The target is ribonuclease S-3 from the Asian pear, Pyrus pyrifolia. The site is a mostly helical surface where aliphatic side chains lie among polar and charged ones, with loops at its edges.

Target sequence: YDYFQFTQQYQLAVCNSNRTLCKDPPDKLFTVHGLWPSNMVGPDPSKCPIKNIRKREKLLEHQLEIIWPNVFDRTKNNLFWDKEWMKHGSCGYPTIDNENHYFETVIKMYISKKQNVSRILSKAKIEPDGKKRALLDIENAIRNGADNKKPKLKCQKKGTTTELVEITLCSDKSGEHFIDCPHPFEPISPHYCPTNNIKY

The starting binder is a nanobody (VHH): EVQLVESGGGVVQPGGSLRLSCAASGFTVSDYLMSWVRQAPGKGPEWVSSIFSFRDAKLYADSVKGRFTISRDNSKNTLYLQMNSLRPEDTALYYCAKELLSLLSTRGYSSQGTLVTVSS

This is the structural model for those sequences.
């Protein structure tokens, strides 16, 4: 893999994207979707051989319930975490050494000032109040918090409304430095964010 | 330099209450995940409670749920633990910690703690 994607999802919008109702009420907050070892060219790695076995600790699971819930159904949190580790985290060796290390790393990233997109947006006075935003305002807020590197934004249409659903921050292979996210959604994609009128 | 200073411990009868304080310097308490950990004599450390930097999300160990309340005062840069309905098994040295992710790590722990003794 060449870099990491750190993707956070806005719970309220996630619950709008599914024909099945969320079993738990969504918060007006970004929480973790995943940390994904990714390639600049070609398909991303998936389901890699596990080098070191160390299961996540119970203390971390308590914290993950807050920062990395299964937005659709909290009773399925462990299934969600198992899938994210097996599919994505397993491919992060050597930067990600084992399962416990994967979840510890993500918790550190999410609680940091620089990588929590809800905190970054709030600092820029962009609050989750349902108002429509310009794309550039959202992008500039994230760039200002992420060493001026471009995020990847995911939007969705619901009727005549376009809403922000995910924000991805990209980092180098060490996980220590922001980079520009290399693969923005194209205008033909249903996830493309328009220049204006993005609900948040 | 990061410093954490606990206070408010003492001797109390079963069913009593105490409020622990953790005064922080060198960083802003509201910016970090903050935790309380306790260690009874001759036992390993036990996580008690945490408060997140966002939305004041709070976590409690099952052994203290409904009895203990974690909070912070940003104007004083201080973390609190309100302990009610105290039991003899709550007797321990109590520490606050910055960004606690493992009980096996001493990083982020205070060096001193504050002693709580619950006895009749």
């Amino acid at each position: 893999y060449d870099y990491f994607q750190f993707t956070q999802q806005y719970q309220l919008a996630v619950c709008n994207s599914n024909r099945t109702l969320c079993k738990d009420p969504p918060d007006k907050l970004f929480t973790v979707h995943g940390l994904w070892p990714s390639n600049m060219v070609g398909p991303d790695p998936s389901k890699c051989p596990i080098k070191n076995i160390r299961k996540r600790e119970k203390l971390l699971e308590h914290q993950l319930e807050i920062i990395w819930p299964n937005v659709f159904d909290r009773t399925k949190n462990n299934l969600f975490w198992d899938k994210e580790w097996m599919k994505h985290g397993s491919c992060g060796y050597p930067t990600i050494d084992n399962e416990n290390h994967y979840f510890e790393t993500v918790i550190k990233m999410y609680i940091s000032k620089k990588q929590n997109v809800s905190r970054i947006l709030s600092k820029a006075k962009i609050e989750p109040d349902g108002k429509k935003r310009a794309l550039l305002d959202i992008e500039n807020a994230i760039r200002n918090g992420a060493d001026n590197k471009k995020p990847k934004l995911k939007c969705q249409k619901k009727g005549t409304t376009t809403e922000l659903v995910e924000i991805t921050l990209c980092s180098d292979k060490s996980g220590e430095h922001f980079i520009d996210c290399p693969h923005p959604f194209e205008p033909i994609s249903p996830h493309y964010c328009p220049t204006n009128n993005i609900k948040y | 330099e990061v410093q954490l200073v606990e206070s408010g411990g003492g001797v109390v009868q079963p069913g009593g209450s105490l409020r622990l304080s953790c005064a922080a310097s060198g960083f802003t308490v509201s910016d970090y995940l903050m935790s309380w950990v306790r260690q009874a004599p001759g036992k390993g450390p036990e996580w008690v409670s945490s408060i997140f930097s966002f939305r004041d999300a709070k976590l409690y160990a099952d052994s203290v749920k409904g009895r203990f309340t974690i909070s912070r005062d940003n104007s004083k840069n201080t973390l609190y633990l309100q302990m009610n309905s105290l039991r003899p098994e709550d007797t321990a040295l109590y520490y606050c910690a910055k960004e606690l992710l493992s009980l096996l790590s001493t990083r982020g722990y205070s060096s001193q703690g504050t002693l709580v003794t619950v006895s009749s």

All structures and effects described here come from computation, with nothing measured at the bench. Numbering runs sequentially along each chain, without an antibody scheme. Each variant is made from the current lead and compared with it, and its substitutions carry forward only if it takes over.

The first variant is D31E/L33A/F52Y. Binder D31 forms a salt bridge with target K113, L33 touches target I111, and F52 sits against target Q63, I66, I67 and I111. The variant is predicted to bind far more weakly. It has no reliable pose, so the cause is unclear, though a hydroxyl or a cavity could be costly in this nonpolar patch.

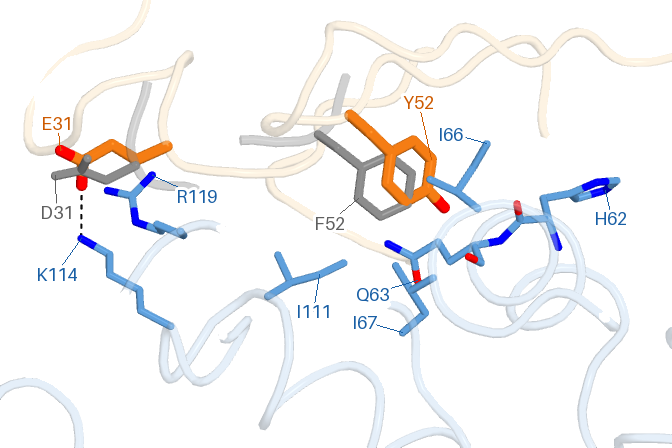
F52Y and D31E near target Q63, I66, I67, I111 and R119, with old side chains gray, new ones orange and target residues blue. These views use one predicted model apiece and draw its polar contacts as dashes; the text follows the consensus of the predictions, so the two can differ.

L101I/S105R changes a leucine resting on target L60, E104, I107 and K108, and a serine with no lasting contact. The pair is predicted to boost binding greatly and becomes the current lead. I101 trades target L60 for I111 and makes a backbone hydrogen bond to Q63, while R105 pairs with target E104. Binder S102 and L103 gain hydrogen bonds to target E57, suggesting that the whole loop seats better.

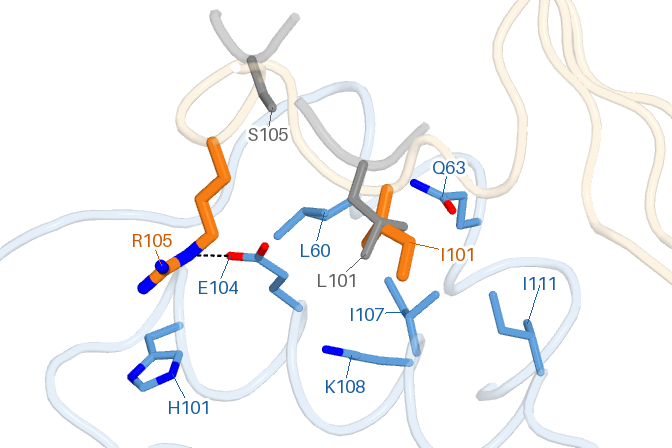
L101I and S105R with target L60, Q63, E104, I107, K108 and I111.

In S53P/K58T/L103M, the original serine grazes target R119, the lysine has no steady partner, and the leucine backbone bonds to target E57. Binding is predicted to be slightly tighter, so all three stay. P53 rests on target R119, and M103 keeps the backbone bond while reaching target L59. T58 remains unengaged. The added packing may just outweigh contacts lost by binder F54.

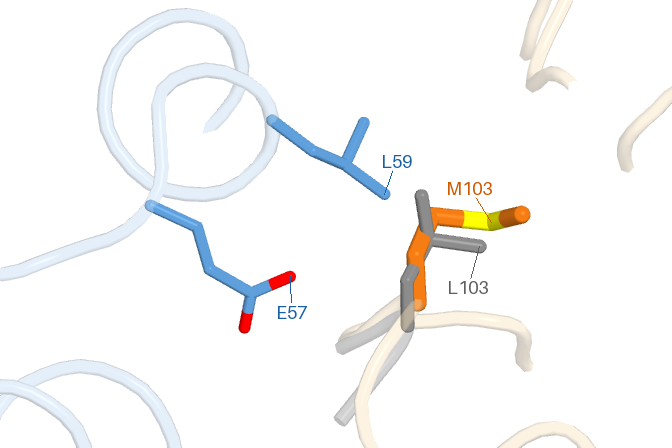
L103M beside target E57 and L59.

P53Q/L59A replaces that proline on target R119, along with binder L59, which spans target H62, Q63 and I66. This is predicted to diminish binding. Q53 bonds to the backbone of target I111, but A59 reaches only target H62, so alanine probably covers too little of the helix.

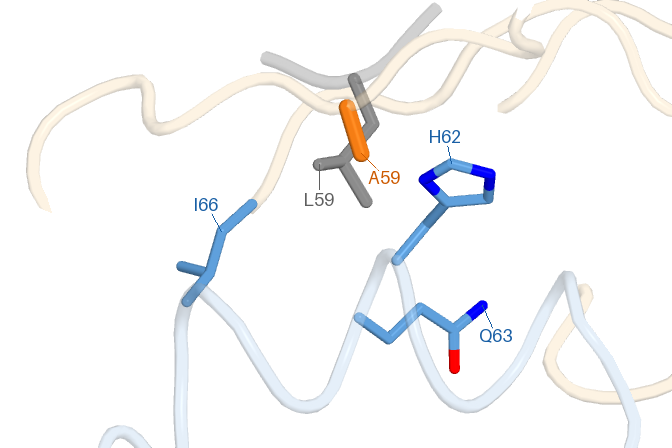
Binder L59A facing target H62, Q63 and I66.

L33S/L59W/S102K alters the same leucine, plus L33 on target I111 and S102, which bonds to target E57 and touches E104. Predicted binding is much weaker, and the pose shifts. S33 gains a hydrogen bond to target Q63, but W59 retains only target I66 and K102 finds no stable partner. The larger side chains may not fit the original arrangement.

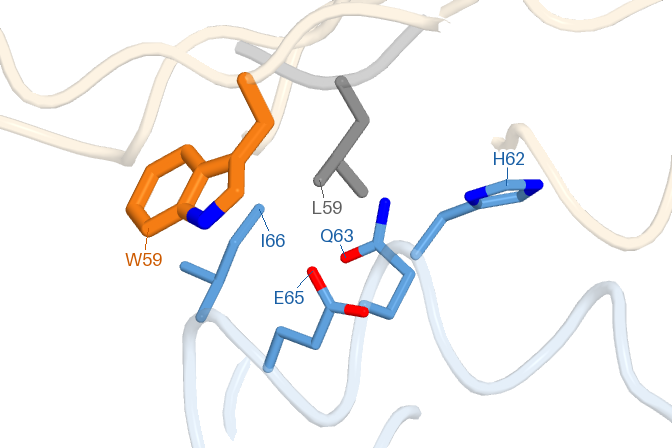
Binder L59W with target H62, Q63, E65 and I66.

Next is R55V/I101S. Binder R55 pairs with target D27 and touches L29, while I101 lies against target E104, I107, K108 and I111. The substitutions are predicted to diminish binding sharply. In a shifted pose, V55 keeps target L29 without the salt bridge, and S101 contacts only target E104. Its hydrogen bond there seems a poor exchange for nonpolar packing.

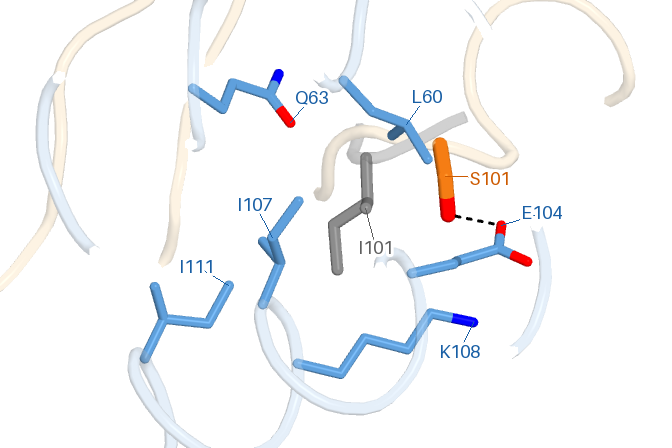
I101S among target Q63, E104, I107, K108 and I111.

S102Y/R105K changes the serine bonded to target E57 and the arginine paired with target E104. This variant is predicted to bind far more weakly. Y102 touches both glutamates but bonds to target E104 instead of E57. K105 keeps the salt bridge, yet sits near target K108. Repulsion and the redirected hydrogen bond could both contribute.

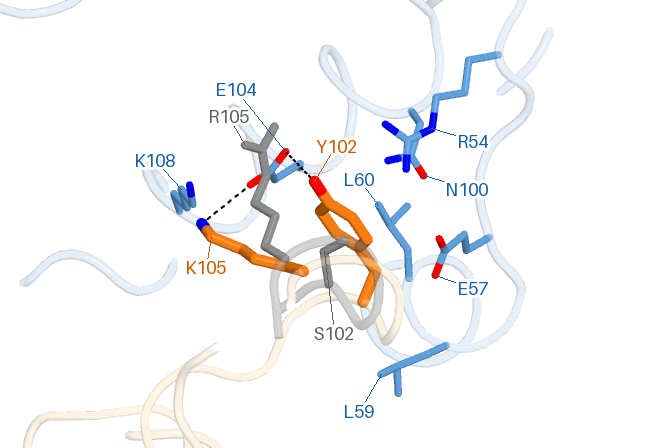
S102Y and R105K near target E57, E104 and K108.

D31W/L59Q replaces the aspartate paired with target K113 and the leucine across target H62, Q63 and I66. Predicted binding falls steeply. No dependable pose emerges, so it is only an inference that losing a salt bridge and a hydrophobic contact together is too much.

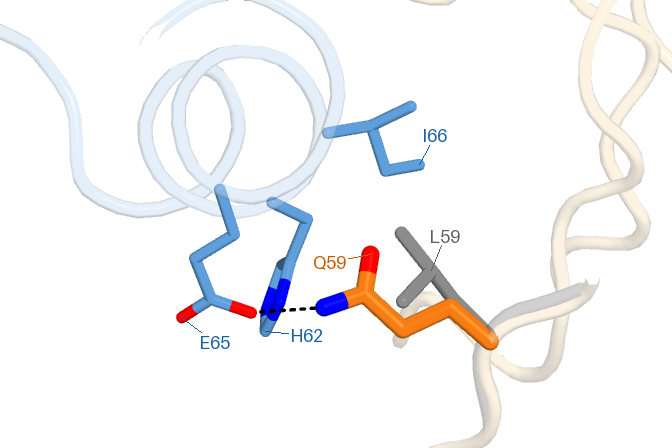
Binder L59Q by target H62, E65 and I66, with the old binder overlaid on the new pose.

In L100H/R105Y, the leucine only brushes target Q63, while the arginine holds its salt bridge to target E104. The combination is predicted to diminish binding greatly. H100 bonds to target Q63 through its backbone, and Y105 turns to target R54. Binder D31, L33 and P53 each lose a packing contact, so the cost may be spread across the interface.

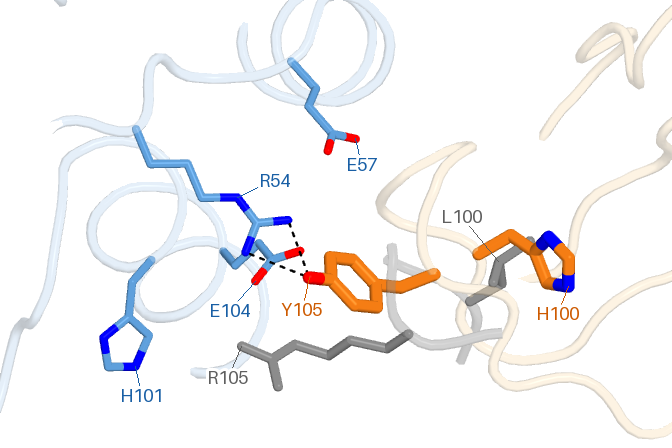
R105Y and L100H with target R54, E57, H101 and E104.

V29I/R105S removes the same arginine from target E104 and enlarges a valine that has no steady target contact. Predicted binding is essentially unchanged, and the current lead stands. I29 still has no partner and S105 hardly reaches target E104, which suggests that this salt bridge is dispensable.

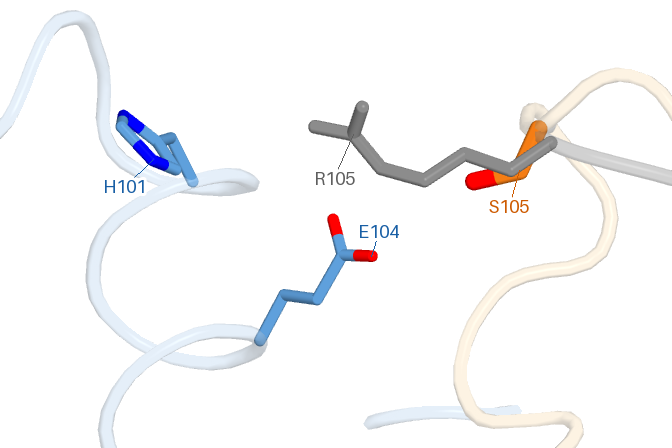
R105S beside target H101 and E104.

L33I/I101Y changes two residues touching target I111, with I101 also meeting target Q63, E104, I107 and K108. The variant is predicted to bind more weakly. I33 keeps its contact, and Y101 retains much of the packing but loses target K108 and the backbone bond to Q63. The ring may be too bulky to seat the loop as isoleucine does.

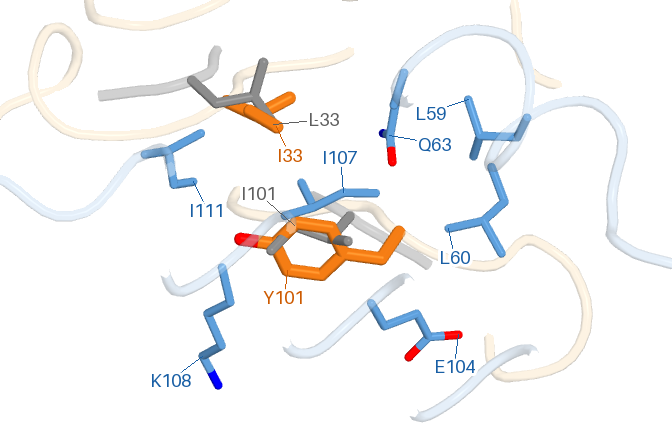
I101Y and L33I with target Q63, E104, I107, K108 and I111.

A57P/L104R replaces an alanine just grazing target I66 and a leucine resting on target E57. It is predicted to bind more tightly and becomes the current lead. P57 now sits against target I66, while R104 stays on target E57 despite the like charge of R54 nearby. Binder D31 also gains a salt bridge to target R119. Proline may help by adding contact and stiffening its loop.

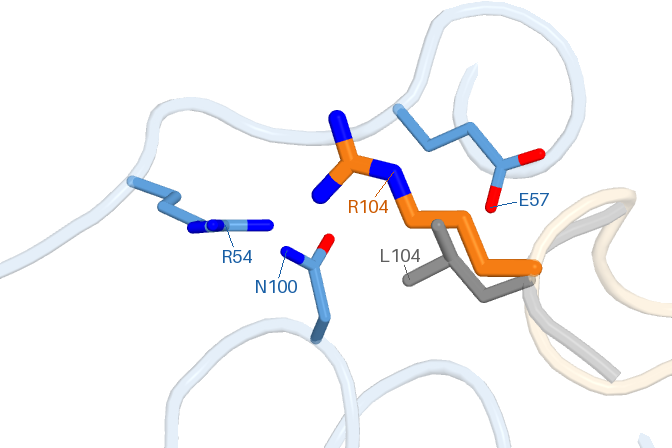
Binder L104R near target R54, E57 and N100.

M103L/R104E reverses that charge beside target R54 and E57, and swaps the methionine touching target L59. Predicted binding is about the same, so neither substitution is kept. L103 preserves the backbone bond to target E57 but loses target L59. The new glutamate pairs with target R54 while approaching E57, so either charge here probably meets offsetting attraction and repulsion.

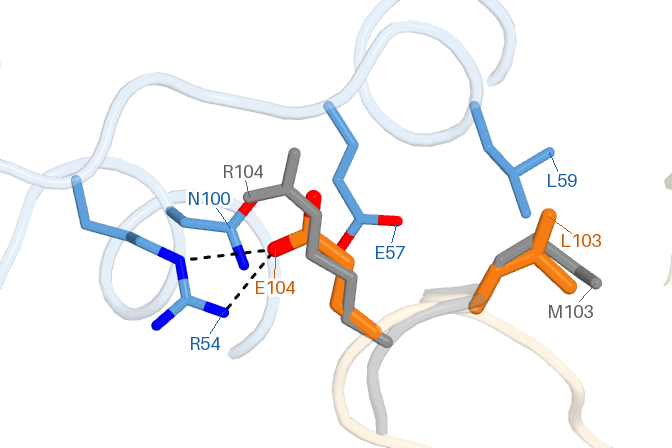
Binder R104E and M103L with target R54, E57 and L59.

I101R/M103Y changes the isoleucine on target E104, I107 and K108 and the methionine on target L59. A large loss of binding is predicted. R101 touches only target E104, Y103 stays on target L59, and their backbone bonds to target Q63 and E57 disappear. A long, charged side chain likely suits the partly nonpolar surroundings of binder position 101 poorly.

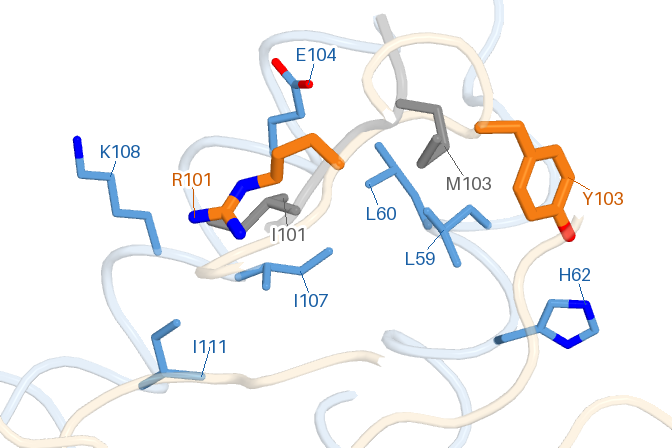
I101R and M103Y among target L59, E104, I107 and K108.

P57A/R105S restores two starting residues, replacing the proline on target I66 and an arginine that now only skims target E104. This is predicted to diminish binding. A57 still touches target I66 and S105 has no stable contact, while binder D31 loses its salt bridge to target R119. The local contacts explain little, but the earlier tolerance of R105S points toward a role for proline in shaping the loop.

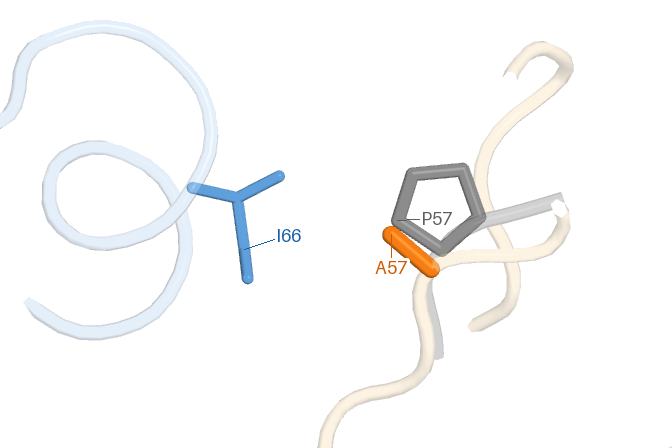
P57A beside target I66.

L59Q/I101D replaces the leucine on target H62, Q63 and I66 and the isoleucine on target E104, I107 and K108. It is predicted to bind much more weakly. The pose shifts, with Q59 bonding to target H62 and E65, and D101 moving to target I111 and S112. Binder S102 and M103 both release target E57. A carboxylate is plausibly unwelcome beside target E104 and I107.

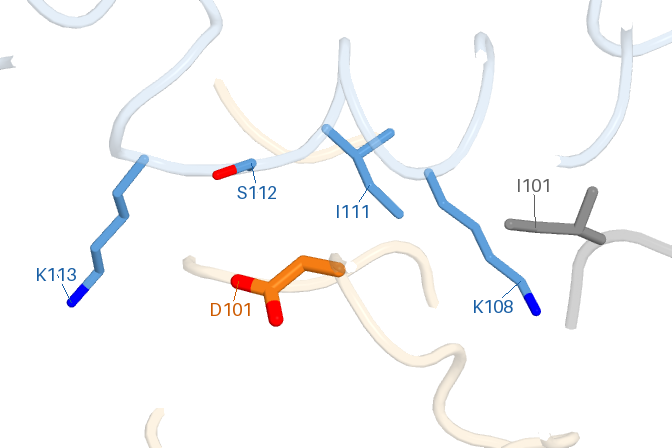
I101D by target K108, I111, S112 and K113, with the old binder overlaid on the new pose.

The best design overall carries S53P/A57P/K58T/L101I/L103M/L104R/S105R. It has a confidently modelled interface and is predicted to bind far more tightly than the start.

Final sequence: EVQLVESGGGVVQPGGSLRLSCAASGFTVSDYLMSWVRQAPGKGPEWVSSIFPFRDPTLYADSVKGRFTISRDNSKNTLYLQMNSLRPEDTALYYCAKELISMRRTRGYSSQGTLVTVSS

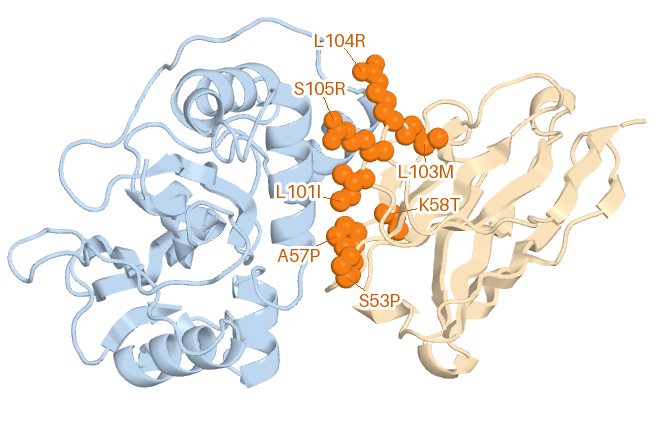
The final complex, with the target pale blue, the binder pale orange and side chains that differ from the start as orange spheres.

The predictions favor a binder with a closely fitting hydrophobic center, although substitutions came in groups and individual roles remain inferences. Binder F52 and L59 cover target Q63 and I66, W47 covers target L59 and H62, and L33 meets target I111. At binder position 101, isoleucine lies against target E104, I107 and K108 with its backbone bonded to Q63.

Around that center, the favored design has an acidic D31 for target K113 and R119, and a small, polar S102 that joins the M103 backbone in holding target E57. Prolines fit at binder positions 53 and 57. Binder position 104 appears to accept either charge, and the salt bridge from 105 looks optional.

The predictions argue against shrinking binder L59 or I101, giving them bulky rings, or making them polar or charged, and against large residues at 102. New hydrogen bonds repeatedly fail to rescue predicted binding when that central packing is lost.